# Mutating a nanobody against a PaaI family thioesterase

Target, a PaaI family thioesterase from Eubacteriales: MVDLNLLEAGNVWKFIGMEIVRNSEGRPGVQVINTNNLRQVYGAMHGGIISMAVDAAGAVVVNEHVGRDFAVSTVELKVNYLLPVIDSDIVVYAKIVKKGKRLMVTTVEVLDNMANIVAVGIVTYIVKPIDNSSK

Starting nanobody, numbered sequentially along its chain: QVQLVESGGGLVQAGDSLRLSCAASGRTVFIEAMGWFRQAPGKERERVASIEGTDDSTDYADSVKGRFTISRDNAKRTLYLQMNTLKPEDTAVYYCAAYGLRNKVYWGQGTQVTVSS

Predicted structure:
Amino acid sequence: MVDLNLLEAGNVWKFIGMEIVRNSEGRPGVQVINTNNLRQVYGAMHGGIISMAVDAAGAVVVNEHVGRDFAVSTVELKVNYLLPVIDSDIVVYAKIVKKGKRLMVTTVEVLDNMANIVAVGIVTYIVKPIDNSSK
Amino acid sequence: QVQLVESGGGLVQAGDSLRLSCAASGRTVFIEAMGWFRQAPGKERERVASIEGTDDSTDYADSVKGRFTISRDNAKRTLYLQMNTLKPEDTAVYYCAAYGLRNKVYWGQGTQVTVSS
Repeated sequence: MVDLNLLEAGNVWKFIGMEIVRNSEGRPGVQVINTNNLRQVYGAMHGGIISMAVDAAGAVVVNEHVGRDFAVSTVELKVNYLLPVIDSDIVVYAKIVKKGKRLMVTTVEVLDNMANIVAVGIVTYIVKPIDNSSK
Repeated sequence: QVQLVESGGGLVQAGDSLRLSCAASGRTVFIEAMGWFRQAPGKERERVASIEGTDDSTDYADSVKGRFTISRDNAKRTLYLQMNTLKPEDTAVYYCAAYGLRNKVYWGQGTQVTVSS
């Protein structure tokens, strides 16, 4: 199993309060607790925070799939915001829909605390071997 | 921090219908699914019906299939159980349940349903 704790240790993840979570079937996702610092001027969670969680959820699934010997980088991110997130956290799950040699494409659903779909996304990642020849 | 409050229980005759409601408040945690359980005197609590949060797929205990329908409103704030063709063996305290992450379950206080012959 890839060590996903490295993702959670990132300064940006800590700054926005993003953590890896698992549902009752063990499926990994990310959760962002909705603190006041994440709100846009009209009171809803900022769309940029939602987009970071979309990117993170896809990265979790891709890193778990490809393992420790590969680096994963985002190539493209598209998010459609469907409902405002007000007084709720988000939980975000991704699914790999294309497993190419170098490219992984994911679809992503963003859920509020009542599991309403509040955003959807498509994220493309490039995967590259990590050069660990001495290891 | 989720509070679940059931309502709609009562005393009815066999063959009658009853609709239970469960209002969820204090929504500070993620809820992946909700359901109804029941417990008759001297028996174990048993699952009656469940509904998944993401795709609204439903599942029912064999004893209630075709008679009971679980649903919720568009905002997913109220869970319902429509109980048709009630039988005396449906007599129980009915509990609303909400399923969080890591197998956490939140319970309501329960509402009594009594079905007389």

All structures and binding outcomes here are computed predictions, with no measurement behind them.

## 1. F30A+I31V

Against the target, the F30A+I31V variant is predicted to perform worse than the starting nanobody, its parent. Both mutations shrink CDR1 side chains. In the parent, Phe30 lies against the target's Val91, Leu111, Asn113 and Ala115, while Ile31 shares a main-chain hydrogen bond with target Asn113. The variant has no reliable placement on the target. Lost nonpolar surface may be the cause, but neither mutation can be blamed individually.

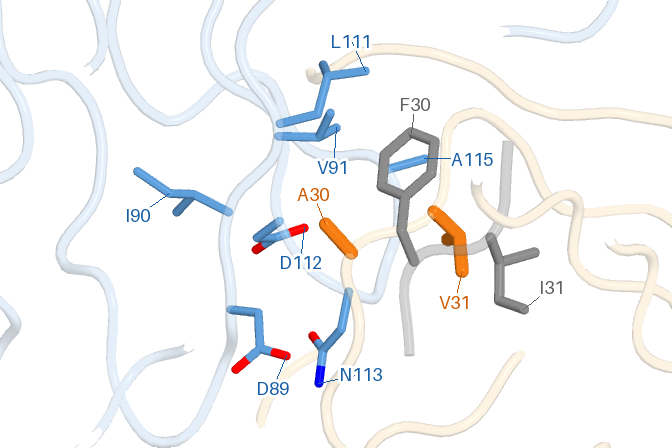
F30A+I31V, with old side chains gray, new ones orange and target residues, including Val91, Leu111 and Asn113, blue. The close-ups each come from a single predicted structure, whose polar contacts are dashed; some don't hold up in repeat predictions, and the text doesn't count them.

## 2. R27F+D55H+R102Q

Introduced into this binder, R27F+D55H+R102Q is a predicted improvement for binding. In CDR1, Phe27 keeps the arginine's backbone hydrogen bond to target Asn113 and offers target Met114 a nonpolar ring. In CDR2, Asp55 had no lasting partner, whereas His55 hydrogen-bonds to target Glu109. In CDR3, Gln102 pairs backbones with target Arg22, which Arg102 only grazed.

The last two mutations each remove a charge near a like charge on the target, which plausibly helps, although the credit is shared. The binder's Thr54 also reaches target Ile117, and its Phe30 loses a backbone bond to Asn113. This variant becomes the parent.

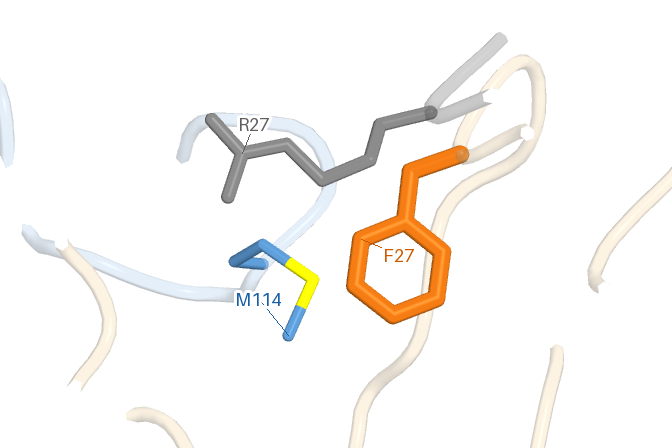
R27F beside target Met114.

## 3. I31T+E32D

Introduced into the parent, I31T+E32D produces a large predicted loss in binding. The parent's Ile31 bonds to target Asn113 through the main chain, and its Glu32 hydrogen-bonds to target Ser24. No dependable complex emerges for the variant. Threonine has the same backbone groups as isoleucine, so any harm at position 31 may come through the shape of CDR1. The shorter acid is a possible cause too.

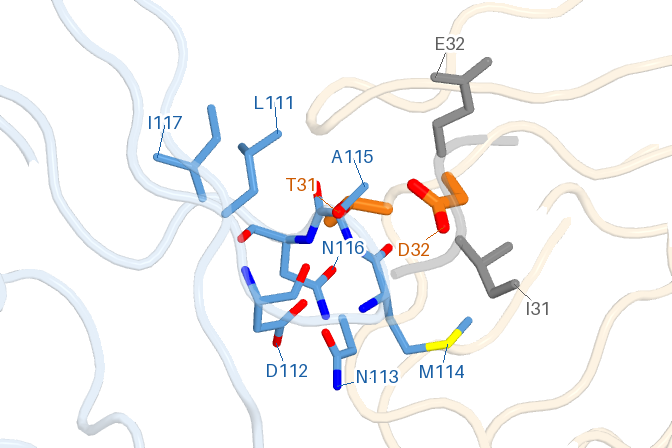
I31T+E32D laid onto the parent's pose, with target residues Leu111 through Ile117.

## 4. E32D+G53F

The computed result for E32D+G53F is tighter binding to the target. In CDR2, Gly53 only brushed the target's Met114 and Ala115, and Phe53 supplies a nonpolar ring that rests on both. Asp32 gives up the bond to target Ser24 and makes only faint contacts. Elsewhere, the binder's Gln102 gains contacts with target Val21 and Arg22, and its Phe30 with Asp112, while its Phe27 loses the Asn113 bond and its Thr54 leaves Leu111.

Both mutations are carried forward. Since Asp32 is tolerated here, I31T becomes the likelier culprit in round 3.

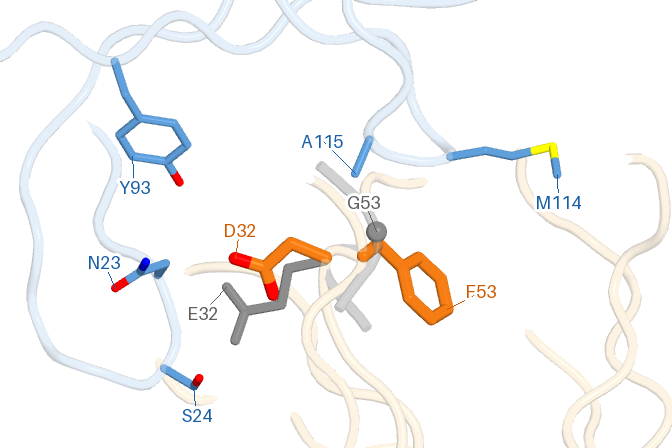
E32D+G53F with target Asn23, Ser24, Tyr93, Met114 and Ala115.

## 5. V29E+F53Y

Predicted engagement of the target wanes with V29E+F53Y. Glu29 in CDR1, like the valine before it, only skims target Asn113, so its charge finds no partner. Tyr53 keeps target Ala115 but loses Met114, perhaps because a hydroxyl suits that nonpolar spot poorly. The binder's Asp32 gains hydrogen bonds to target Ser24, evidently too little to compensate, and the parent stays.

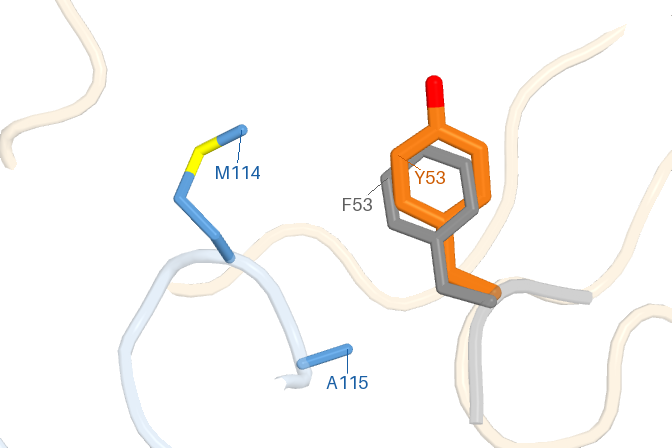
F53Y beside target Met114 and Ala115.

## 6. D32N+T54D

Versus the parent, the D32N+T54D variant is predicted to be a far weaker binder, and its position on the target is uncertain. Asn32 removes the charge from a residue that only lightly met the target's Asn23, Tyr93 and Ala115. Asp54 puts a charge where threonine lay against target Ile117. A carboxylate is costly to strip of water beside a hydrocarbon, which could explain the loss, though D32N may contribute.

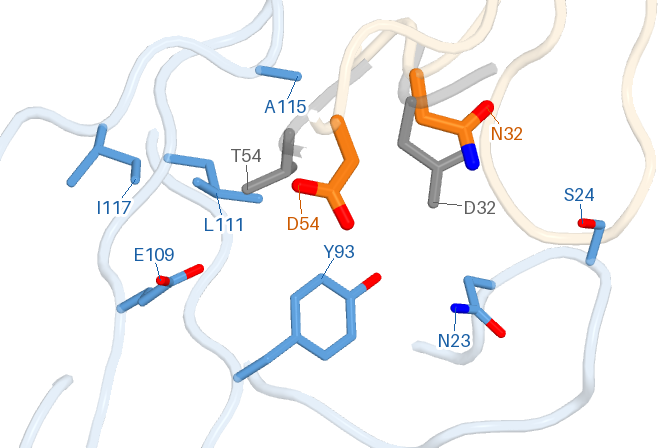
D32N+T54D with target residues including Asn23, Tyr93, Glu109 and Ile117.

## 7. F30A+F53L

Against the target, the F30A+F53L variant is predicted to perform better than the parent, although both side chains touch less of it. Of Phe30's broad footprint, Ala30 keeps only target Asn113, and Leu53 merely grazes target Met114 and Ala115. The gains lie elsewhere: the binder's Phe27 recovers its backbone bond to Asn113, and its Asp32 hydrogen-bonds to the side chain and backbone of target Ser24.

Removing bulk may let the loops settle into better polar contacts. This variant becomes the parent. Its result casts suspicion on I31V in round 1, although the surrounding sequence has changed since then.

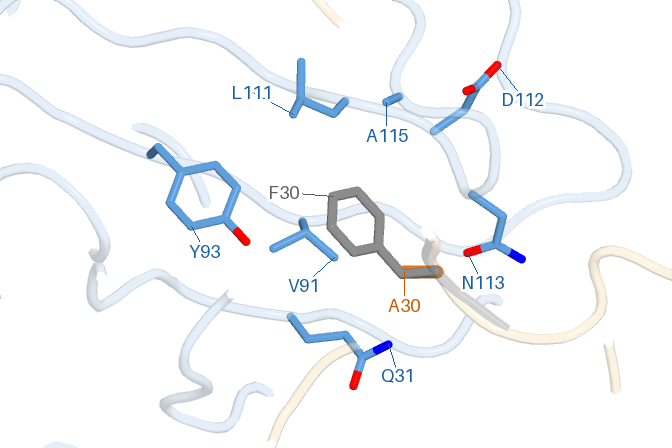
F30A with target residues including Val91, Leu111, Asn113 and Ala115.

## 8. V29T+D32A

Introduced into this binder, V29T+D32A is a major predicted setback, leaving no trustworthy model of the complex. Val29 had only glancing contact with target Asn113, and threonine is similar in shape. Alanine at position 32, however, lacks the carboxylate that bonds to target Ser24, making D32A the more natural suspect.

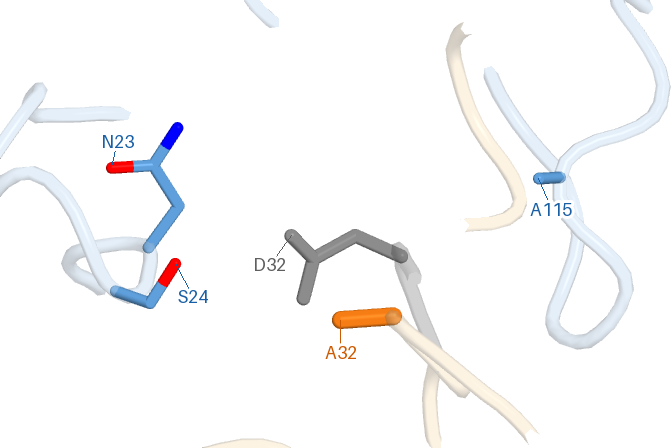
D32A with target Asn23, Ser24 and Ala115.

## 9. V29T+L101F

Introduced into the parent, V29T+L101F produces a predicted loss in binding. Thr29 skims target Asn113 as valine did. In CDR3, Leu101 sat against the target's Val21 and Asn23, whereas Phe101 meets its Val21, Gln31 and Val91. The neighboring Gln102 loses its Val21 contact and a hydrogen bond to the Arg22 backbone, suggesting that the ring displaces the loop. That Thr29 still permits a defined complex strengthens the case against D32A in round 8.

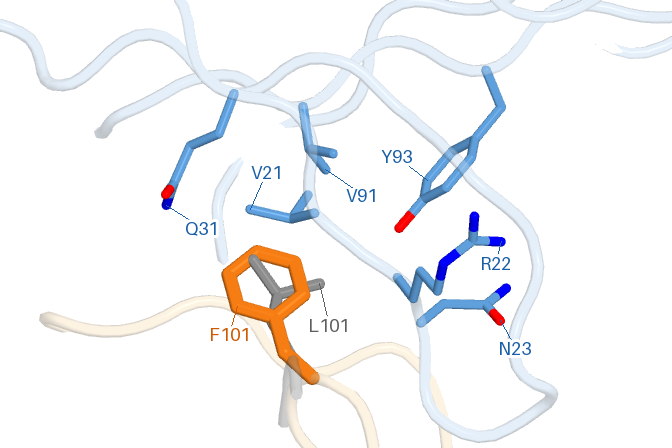
L101F with target residues including Val21, Asn23, Gln31 and Val91.

## 10. A33G+T54A

The computed result for A33G+T54A is essentially unaltered binding. Gly33 drops alanine's faint contact with target Ser24. Ala54 loses threonine's hydrogen bond to the target's Ala115 backbone and its contact with Ile117, but meets Leu111 instead, while the binder's Leu53 settles against Ala115. The new nonpolar contacts may offset the losses. The parent is retained.

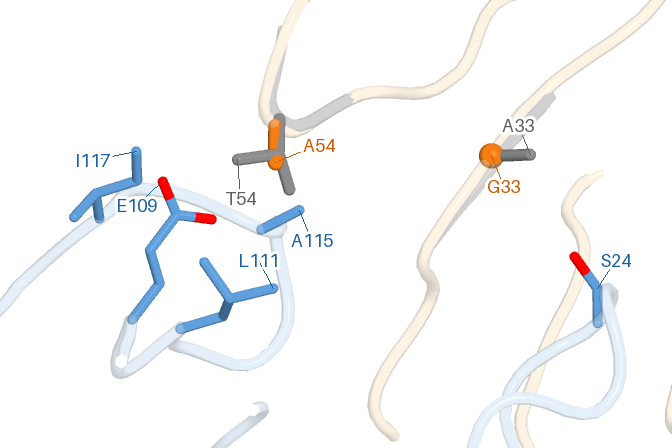
A33G+T54A with target Ser24, Glu109, Leu111, Ala115 and Ile117.

## 11. F27R+D32F+H55R

Predicted engagement of the target falls sharply with F27R+D32F+H55R. Arg27 loses hold of the target's Asn113 and Met114. Phe32, unable to bond as aspartate did, leaves target Ser24 for Val91 and Leu111. The binder's Tyr99 and Leu101 also lose Ser24 and Asn23, respectively. Arg55 turns histidine's hydrogen bond with target Glu109 into a salt bridge, but that attractive pairing does not rescue the variant.

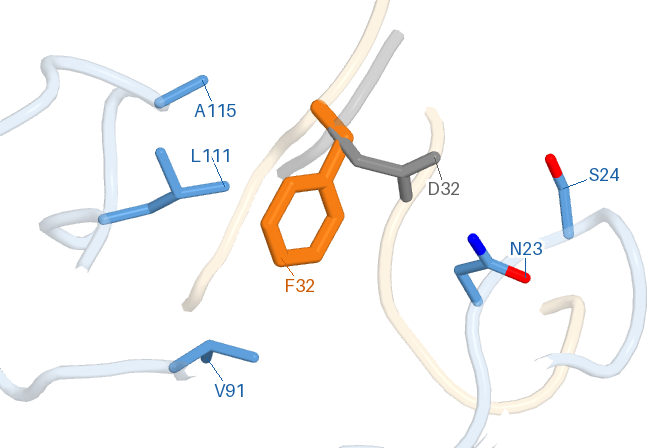
D32F with target residues including Ser24, Val91 and Leu111.

## 12. F27N+L101A

Versus the parent, the F27N+L101A variant is expected to be much the weaker binder, with no settled binding position. Asn27 is smaller and more polar than the ring that covered target Met114, and Ala101 is probably too short to span target Val21 and Asn23. Nonpolar surface disappears from CDR1 and CDR3 together, and either loss could matter.

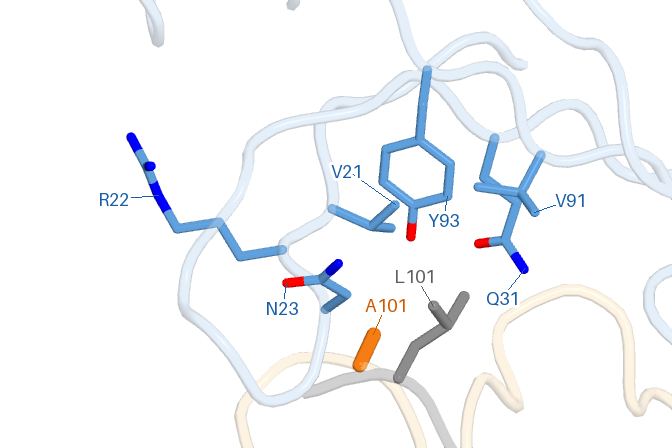
L101A with target residues including Val21 and Asn23.

## 13. A30T+L101K

Against the target, the A30T+L101K variant is predicted to perform far worse than the parent. Thr30 adds a polar branch where alanine touched target Asn113, and Lys101 brings a positive charge near the target's nonpolar Val21 and positive Arg22. That setting looks unfavorable for lysine, but the modelled complex is too uncertain to show what happens.

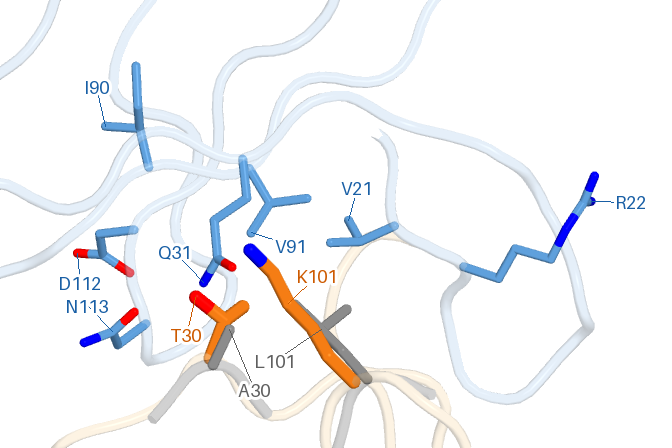
A30T+L101K laid onto the parent's pose, with target residues including Val21, Arg22 and Asn113.

## 14. L53F+L101F

Introduced into this binder, L53F+L101F is a severe predicted setback, and no credible arrangement is found. Rings replace the leucines near target Met114 and Ala115 and against target Val21 and Asn23. Phe53 belonged to an earlier parent, and Phe101 allowed a defined complex in round 9, so their combined bulk may be the problem.

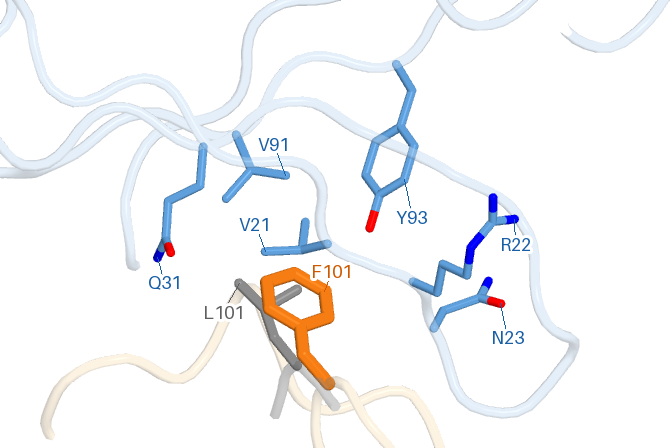
L101F with target residues including Val21, Asn23 and Val91.

## 15. F27R+I31F+L101N

Introduced into the parent, F27R+I31F+L101N produces a large predicted loss in binding. Arg27 returns a charge to the position beside target Met114, Phe31 enlarges the residue whose backbone bonds to target Asn113, and Asn101 offers a polar amide to target Val21. With no reliable structure for the variant, these effects cannot be separated.

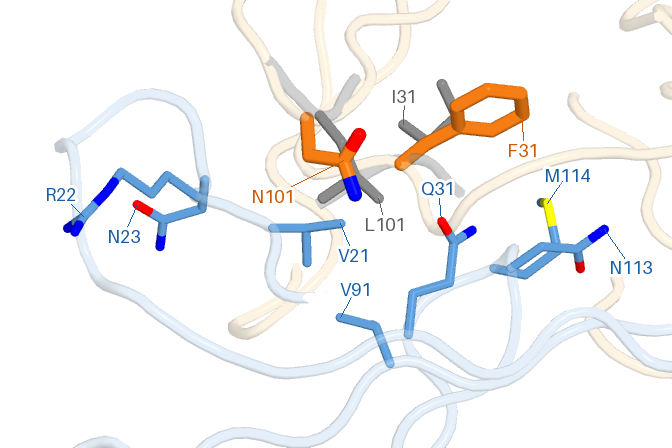
I31F and L101N with target residues including Val21, Asn23, Asn113 and Met114.

## 16. I31L+G100F

The computed result for I31L+G100F is much weaker binding, without a well-defined complex. Leu31 keeps isoleucine's size but moves its branch, which might disturb the backbone bond to target Asn113. Phe100 in CDR3 adds a ring where glycine only brushed target Asn23 and Ser24, and may crowd them or restrict the loop.

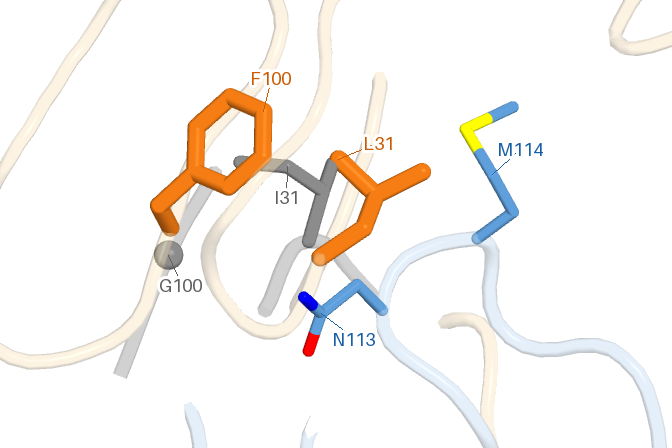
I31L+G100F with target Asn113 and Met114.

## 17. F27M+A30S

Predicted engagement of the target weakens with F27M+A30S. Met27 still lies against target Met114, but the backbone bond to Asn113 is gone. Ser30 trades alanine's firm contact with Asn113 for glancing ones with that residue and the target's Gln31, Val91 and Asp112. CDR1 appears to sit less snugly, through either mutation or both.

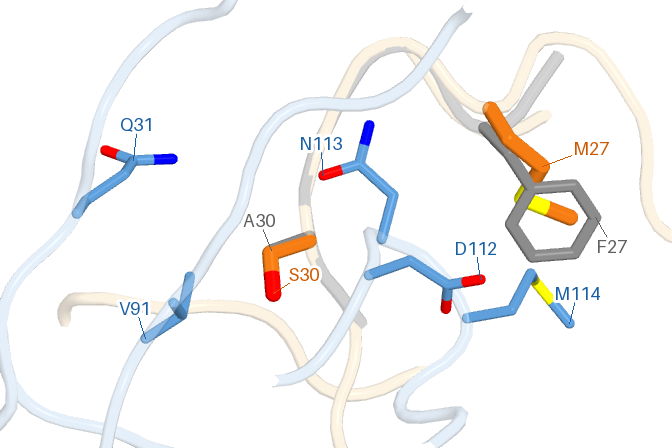
F27M+A30S with target Gln31, Val91, Asp112, Asn113 and Met114.

## 18. T54S+Q102R

Versus the parent, the T54S+Q102R variant is predicted to be the weaker binder. Ser54 exchanges target Ala115 and Ile117 for Leu111. Arg102 keeps the main-chain pairing with target Arg22 and gains a salt bridge to Glu19, but loses glutamine's further bond to the Arg22 backbone and its contact with Val21. Alanine made a similar exchange at position 54 without net cost in round 10, which points tentatively to Q102R.

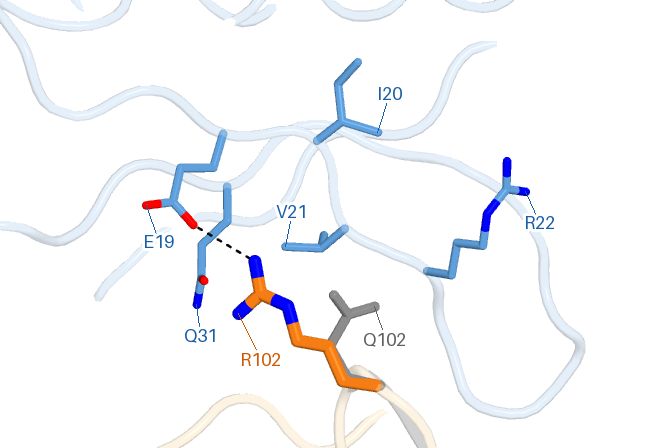
Q102R with target residues including Glu19, Val21 and Arg22.

## What this target wants from a binder

The best design is that of round 7, carrying R27F+F30A+E32D+G53L+D55H+R102Q. Its interface is modelled with confidence, and it is predicted to bind far better than the starting nanobody.

Final sequence: QVQLVESGGGLVQAGDSLRLSCAASGFTVAIDAMGWFRQAPGKERERVASIELTHDSTDYADSVKGRFTISRDNAKRTLYLQMNTLKPEDTAVYYCAAYGLQNKVYWGQGTQVTVSS

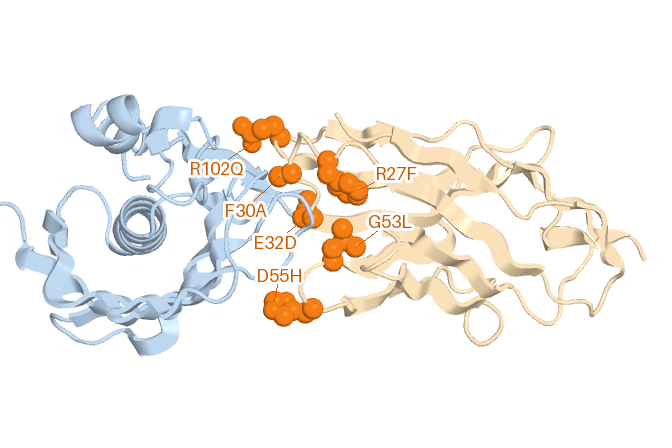
The final complex, with the target pale blue, the binder pale orange and side chains that differ from the start as orange spheres.

Because mutations always came in groups, the preferences at individual positions are inferences.

In the binder's CDR1, the predictions favor phenylalanine at 27 against target Met114, and isoleucine at 31, with both backbones bonded to target Asn113. They favor a small alanine at 30 when leucine occupies 53, and an acid at 32 that can hydrogen-bond to target Ser24. Every variant that replaces Ile31 or removes that acid fares worse.

In CDR2, they favor a moderate nonpolar side chain at 53, threonine or alanine at 54 near target Leu111 and Ile117, and histidine at 55 facing target Glu109. In CDR3, they favor glycine at 100, leucine at 101 against target Val21 and Asn23, and glutamine at 102 along the target's Arg22 backbone. The binder's Tyr99 and framework Arg77 add contacts with target Ser24 and Met114, respectively.

The predictions argue against charged or polar groups at binder positions 27 and 101, an acid at 54, and extra rings in CDR3. They also discourage trading the hydrogen bonds to target Ser24, Asn113 and Arg22 for greater bulk or a new salt bridge.